The site on FlhD, a flagellar transcriptional regulator from Nitrosomonas eutropha, poses a problem of mixed chemistry. Its helices present a patch of leucines bordered by charged and amide side chains, so a binder has to cover nonpolar surface without stranding the polar groups beside it. All structures and binding outcomes here are computed, and none is measured.

Target: MGTNQILDEIREVNLSYLLLAQQMLREDRVAAMYRLGIDEDIADILIKLTNSQLLKMAGSNMLLCRFRFDDSLIAEILTSHKQDRALTQSHAAILMAGQPAEKIS

Starting minibinder, 91 residues: SPEEELKEILIELESEIVEKLDEYQEAYNEQEKNASEEELEEVQEMKQGIKIVKRVAKKIAARIKKNKISLKMAAILLKKILPLVKVLEPN

Co-folded model of the target and the binder:
């Protein structure tokens, strides 16, 4: 896949993400923050974007969303080859259950 | 049925959005011919925005046709796209 095609895909994902995130935040802010993995400061920024700012932000050559977990264990679990998937999936479930958003909901 | 009628309305809306954006694209292509270096940067930003919005609108319509999105959600998203189309309008 060429570089221009990848950038187009990134920008499409960015716009789709921003439109969805704004809608989720307007419908149920607390649930949206949990599902998006964002704090109050980012939620405030997203909901206040003007349409011009939204298009400029969507035009970034980097994905706006990040992998939700910084723990390299989760990344290894999801990408491991022919390892004990049952144990690995159990570890991921435990880590996801401990996310701050669960304490909020 | 009311559901099939809504589905057809939303698909037609997407088509109208894409047609309008294609018209904007052509207008910006003409502006590009005589643009200064600074004006060219602005034109390229608008053309990029047109491409992005058009791709998203087309994917929403494709999901509608494949029944992979609720018509309520599709309507909400297409309505959010309309003010973006307005931002992209040439002077």

The binder docks through its second and third helices. Helix 2 meets the target's Asp8, Arg11, Glu12 and Leu15, while helix 3 spans target Leu19, Gln23, Asn51 and Leu55. Each variant is made from the best design so far, called the parent, and mutations always refer to the binder.

V18E+K33E+V53M+K80Q changes two helix 1 residues with no stable target contact, along with Val53, which grazes target Leu15 and Leu55, and Lys80. That lysine lies against target Leu19, hydrogen-bonds to Gln22 and sits near the like charge of Arg26. Next to the parent, this variant is predicted to bind the target worse. No reliable docking emerges, so contacts cannot explain the loss.

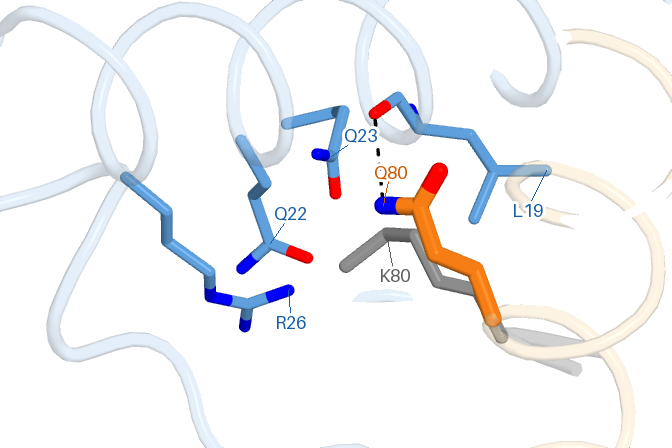
K80Q, with the old side chain in gray, the new one in orange, and target Leu19, Gln22, Gln23 and Arg26 in blue. Dashes in these pictures mark polar contacts in a single prediction; a bond that most other predictions lack is treated as absent in the text.

Q48Y+L77Y+V87H replaces Gln48, which hydrogen-bonds to target Arg11, Leu77, which brushes target Leu19, and Val87, which rests on target Asn51, Ser52 and Leu55. Given these mutations, the variant is expected to fall short of the parent. Tyr48 keeps the arginine and reaches target Gly59, and Tyr77 covers target Leu19 and Leu20, but His87 loses target Leu55. Giving up that nonpolar contact may outweigh what the tyrosines add.

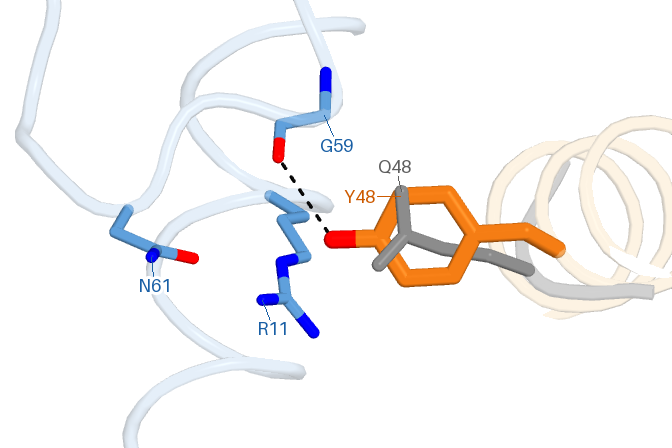
Q48Y beside target Arg11, Gly59 and Asn61.

Q48E+L84F+V87I revisits Gln48 and Val87 and also changes Leu84, which nests among target Leu15, Asn51, Leu54 and Leu55. The variant loses a great deal of predicted affinity. Its placement is uncertain. A rigid phenyl ring may fit poorly among those leucines, though the other mutations could contribute.

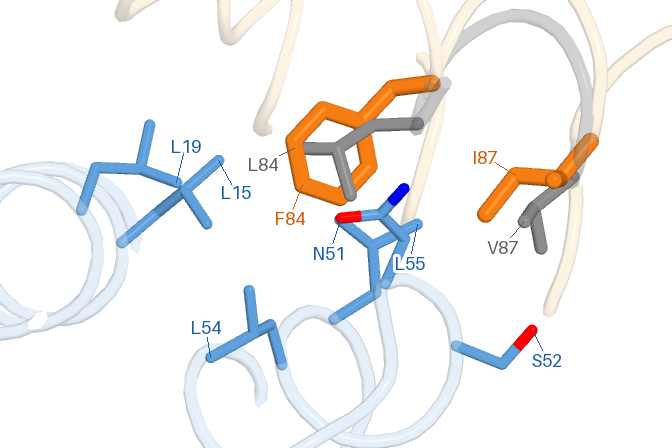
L84F+V87I with target Leu15, Leu19, Asn51, Ser52, Leu54 and Leu55.

K51Y+K80P replaces Lys51, which forms a salt bridge with target Asp8, and Lys80, over target Leu19. The modelled effect of the pair is to weaken the interaction. Tyr51 still touches the aspartate but cannot pair with its charge, and Pro80 keeps the leucine contact without the hydrogen bond to target Gln22. Either loss could matter, as could the strain of a proline within helix 3.

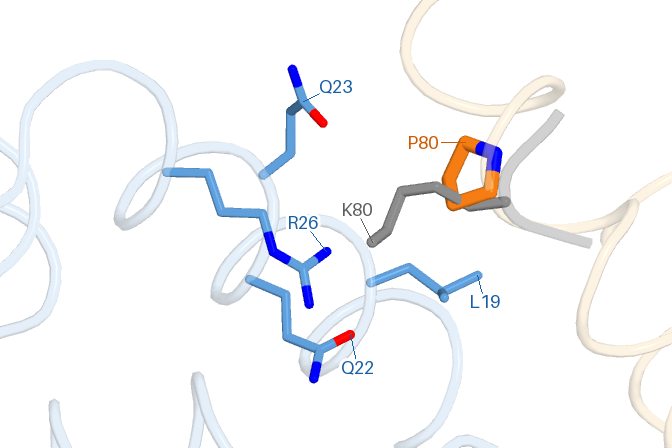
K80P near target Leu19, Gln22, Gln23 and Arg26.

Q48S+I76S+P83G shrinks three residues that lie against target Arg11, Gln23 and Asn51, respectively. In predicted binding, this one is probably indistinguishable from the parent. Ser48 hardly reaches the arginine, while Ser76 hydrogen-bonds to target Gln23 and the Gly83 backbone to target Asn51. Gains and losses may cancel, and the starting design remains the parent.

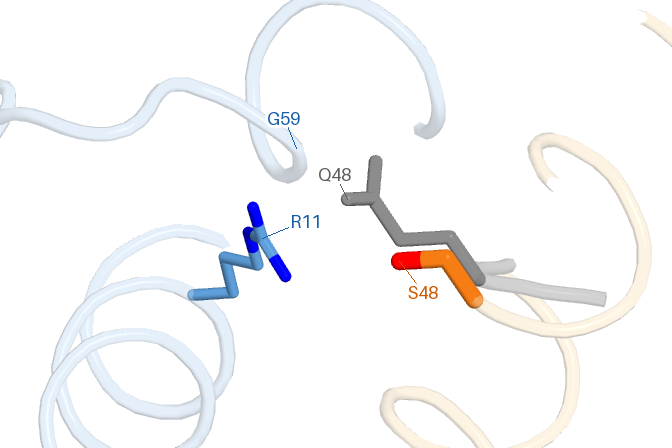
Q48S with target Arg11 and Gly59.

R55Y+V56Q alters Arg55, which forms salt bridges with target Glu9 and Glu12, and Val56, which contacts target Glu12 and Leu15. Compared with the parent, the variant is predicted to bind far worse. There is no dependable structure to inspect, but removing a positive charge from an acidic patch and putting an amide against a leucine are both plausible costs.

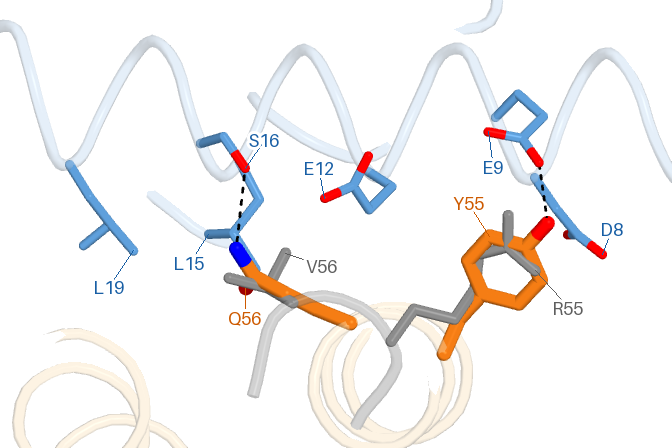
R55Y+V56Q facing target Asp8, Glu9, Glu12 and Leu15.

V56L+K80Q+L84I reshapes Val56 and Leu84, which both touch target Leu15, and neutralizes Lys80 near target Arg26. With these changes, binding is expected to fall below the parent's. The new contacts cannot be assigned with confidence. Binder positions 56 and 84 stay aliphatic, so if they are responsible, length and branching probably matter as well as hydrophobicity.

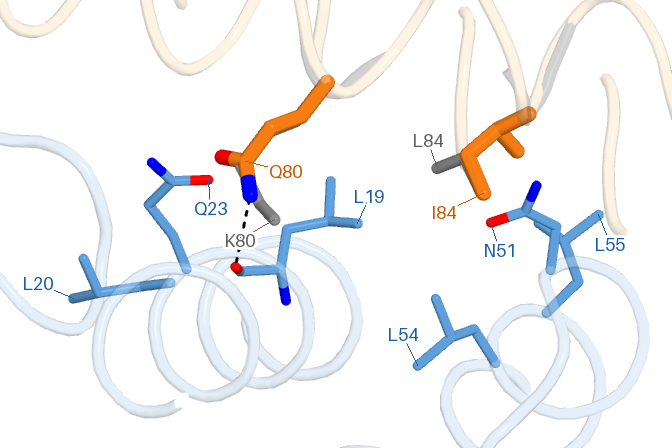
L84I+K80Q, with the old binder laid onto the new pose, near target Leu19, Gln23, Asn51, Leu54 and Leu55.

V53I+R55Y+K59R+K80E changes the lightly engaged Val53, two salt-bridge partners of target Glu12 (Arg55 and Lys59), and Lys80 on target Leu19. This variant suffers a large loss of computed affinity and has no well-defined binding mode. It shares R55Y with an earlier steep drop, which casts suspicion on that mutation without isolating it.

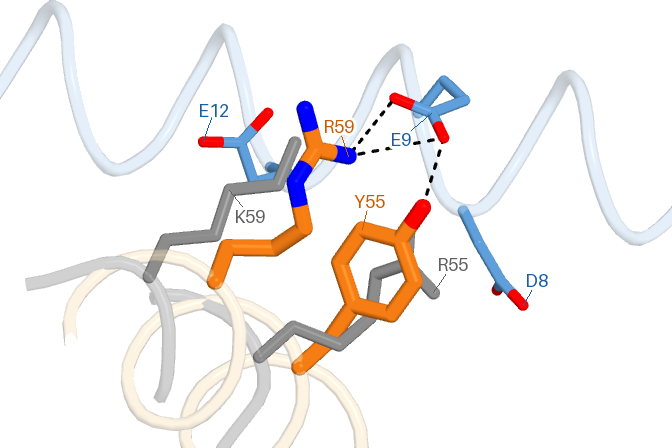
R55Y+K59R opposite target Asp8, Glu9 and Glu12.

Q48Y+R55Y+K80T replaces Gln48 at target Arg11, Arg55 at the target's acidic patch, and Lys80 at target Leu19 and Gln22. The combination greatly weakens the modelled interaction, again leaving the docking unresolved. All three variants carrying R55Y fare much worse despite different companions, suggesting that the target's carboxylates favor a cation here.

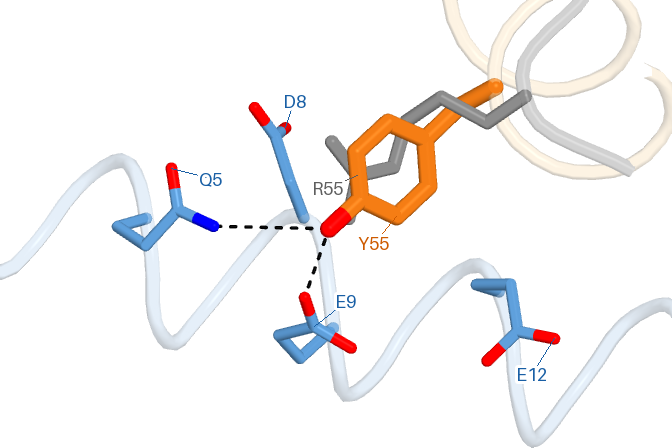
R55Y with target Gln5, Asp8, Glu9 and Glu12.

A27V+G49M+I76S+K80A enlarges Ala27 and Gly49, neither in regular contact with the target, and trims Ile76 on target Gln23 and Lys80 beside target Leu19, Gln22 and Arg26. The prediction flags this one as probably tighter than the parent. Met49 reaches target Ala58 and Gly59, whose small size leaves room for a long, flexible side chain. Ser76 hydrogen-bonds to target Gln23, Ala80 only skims target Leu19, and Val27 stays out of the interface. The new packing and relief of repulsion from target Arg26 may both help. All four mutations carry forward in the new parent.

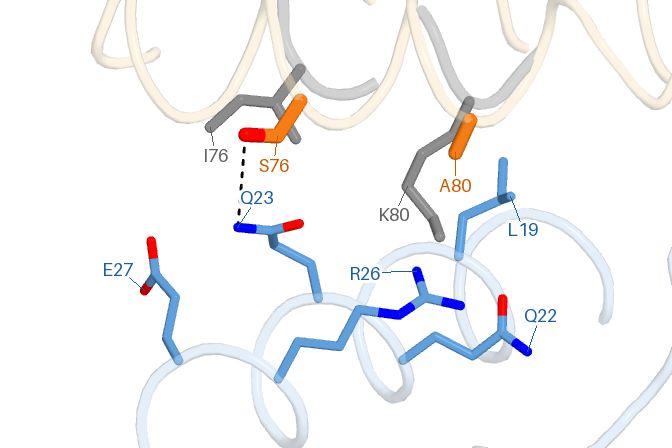
K80A+I76S beside target Leu19, Gln22, Gln23, Arg26 and Glu27.

V56L+S76D+L84F changes Val56 on target Leu15, Ser76 with its bond to target Gln23, and Leu84 against target Asn51, Leu54 and Leu55. Next to the new parent, the variant is predicted to bind much worse. No trustworthy geometry results. This second large loss involving L84F fits the idea of crowding, although V56L has also appeared in a poorer variant.

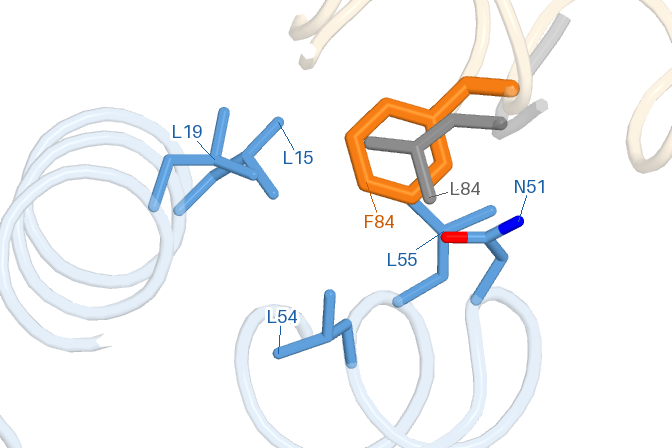
L84F among target Leu15, Leu19, Asn51, Leu54 and Leu55.

N67G+P83G puts glycine in place of Asn67, a loop residue off the interface, and Pro83, which leans on target Asn51. Given this pair, the variant is expected to surpass the parent in binding. Gly67 makes no lasting contact, while the Gly83 backbone hydrogen-bonds to that target asparagine. Removing the proline ring probably opens the backbone to the amide, though the loop change may contribute and P83G earlier appeared in a neutral combination. This variant becomes the parent.

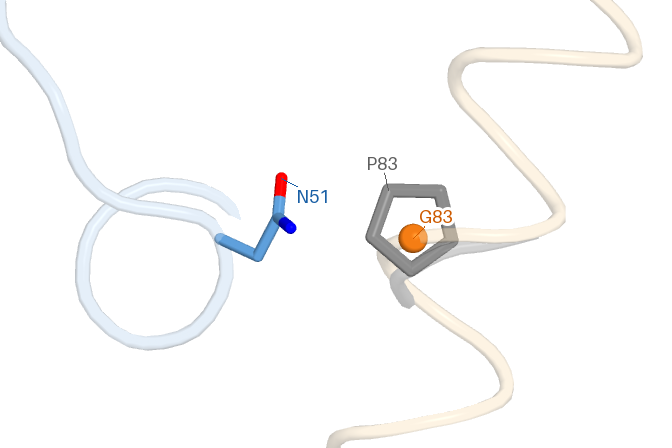
P83G next to target Asn51.

L6E+Q48L+I64V alters Leu6 and Ile64, both outside the interface, and Gln48, which lies along target Arg11 and hydrogen-bonds to it. The variant gains a little predicted affinity. Leu48 gives up the hydrogen bond but stays against the arginine, plausibly along its aliphatic stem. Binder Arg55 shifts its charge pairing from target Glu9 and Glu12 to Asp8. These contacts do not clearly explain the small gain, but all three mutations pass into the parent.

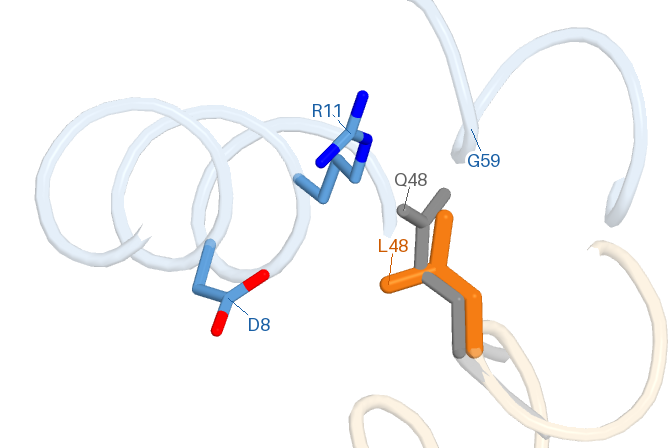
Q48L with target Asp8, Arg11 and Gly59.

I52S+K66S+M73G+V87I cuts back Ile52, which spans target Asp8, Arg11, Glu12 and Leu15, and Met73, which covers target Leu20 and Gln23. It also changes the noncontacting Lys66, and Val87 on target Asn51, Ser52 and Leu55. By prediction, this one is probably looser than the parent. Ser52 retains only target Arg11 and Gly73 only target Gln23, each with a new hydrogen bond, while Ile87 keeps the valine's partners. The added bonds seem not to repay the lost nonpolar packing.

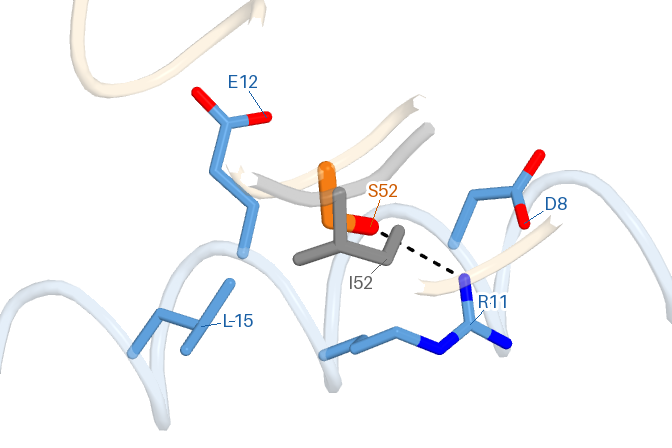
I52S facing target Asp8, Arg11, Glu12 and Leu15.

L48E+M73Y+S76I+V87I replaces Leu48 on target Arg11, Met73 on target Leu20 and Gln23, Ser76 on the same glutamine, and Val87 by target Leu55. Relative to the parent, the variant is predicted to bind far worse. Glu48 forms a salt bridge with the arginine, Tyr73 touches target Leu20 and Pro100, and Ile87 keeps the same neighbors. However, Ile76 lacks the serine's hydrogen bond, binder Met49 loses target Gly59, and binder Ile52 loses target Leu15. Helix 2 may be less well seated, though the contacts hardly account for so large a drop.

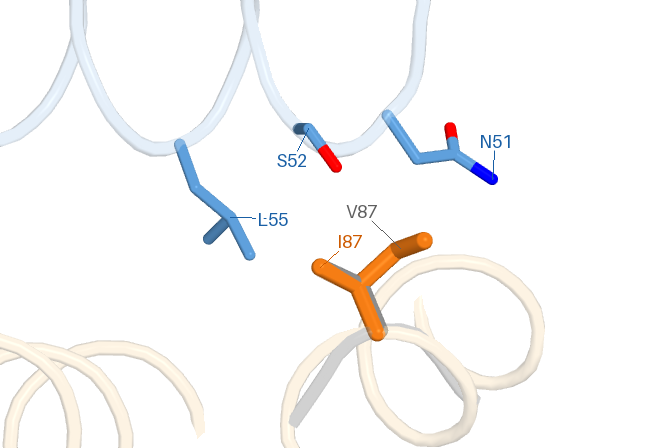
V87I, with the old binder laid onto the new pose, beside target Asn51, Ser52 and Leu55.

The best design overall is L6E+A27V+Q48L+G49M+I64V+N67G+I76S+K80A+P83G. It is predicted to bind far better than the start, and its interface is modelled with confidence.

Final sequence: SPEEEEKEILIELESEIVEKLDEYQEVYNEQEKNASEEELEEVQEMKLMIKIVKRVAKKIAARVKKGKISLKMAASLLKAILGLVKVLEPN

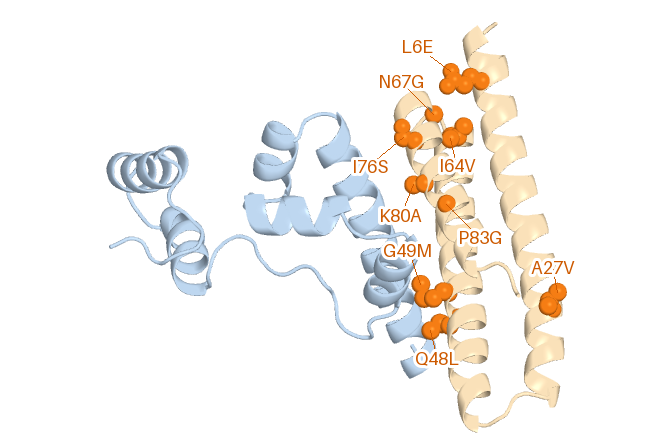
The whole final complex, with the target in pale blue, the binder in pale orange and side chains that differ from the start as orange spheres.

The predictions favor an aliphatic center fitted to the target's leucines. Binder Ile52, Val53 and Val56 cover target Leu15, binder Leu77 and Ile81 cover target Leu19, and binder Leu84, Val87 and Leu88 gather around target Leu55. Nonpolar side chains extend this surface, with binder Met49 on target Leu55, Ala58 and Gly59, binder Met73 on target Leu20, and binder Leu48 along target Arg11.

At the rim, they favor positive charges at binder positions 51, 55 and 59, facing target Asp8 and Glu12. Small residues appear to suit the polar edge of helix 3: serine at 76 to bond with target Gln23, glycine at 83 to offer backbone to target Asn51, and alanine at 80, where lysine sat near target Arg26.

Because every variant combines mutations, the cautions are inferences. The predictions argue most strongly against aromatic replacements for binder Arg55 and Leu84. They also discourage polar residues at binder positions 52, 56 and 87, enlarging either valine at 56 or 87, glutamate at 48, and trading nonpolar packing for an extra hydrogen bond or salt bridge.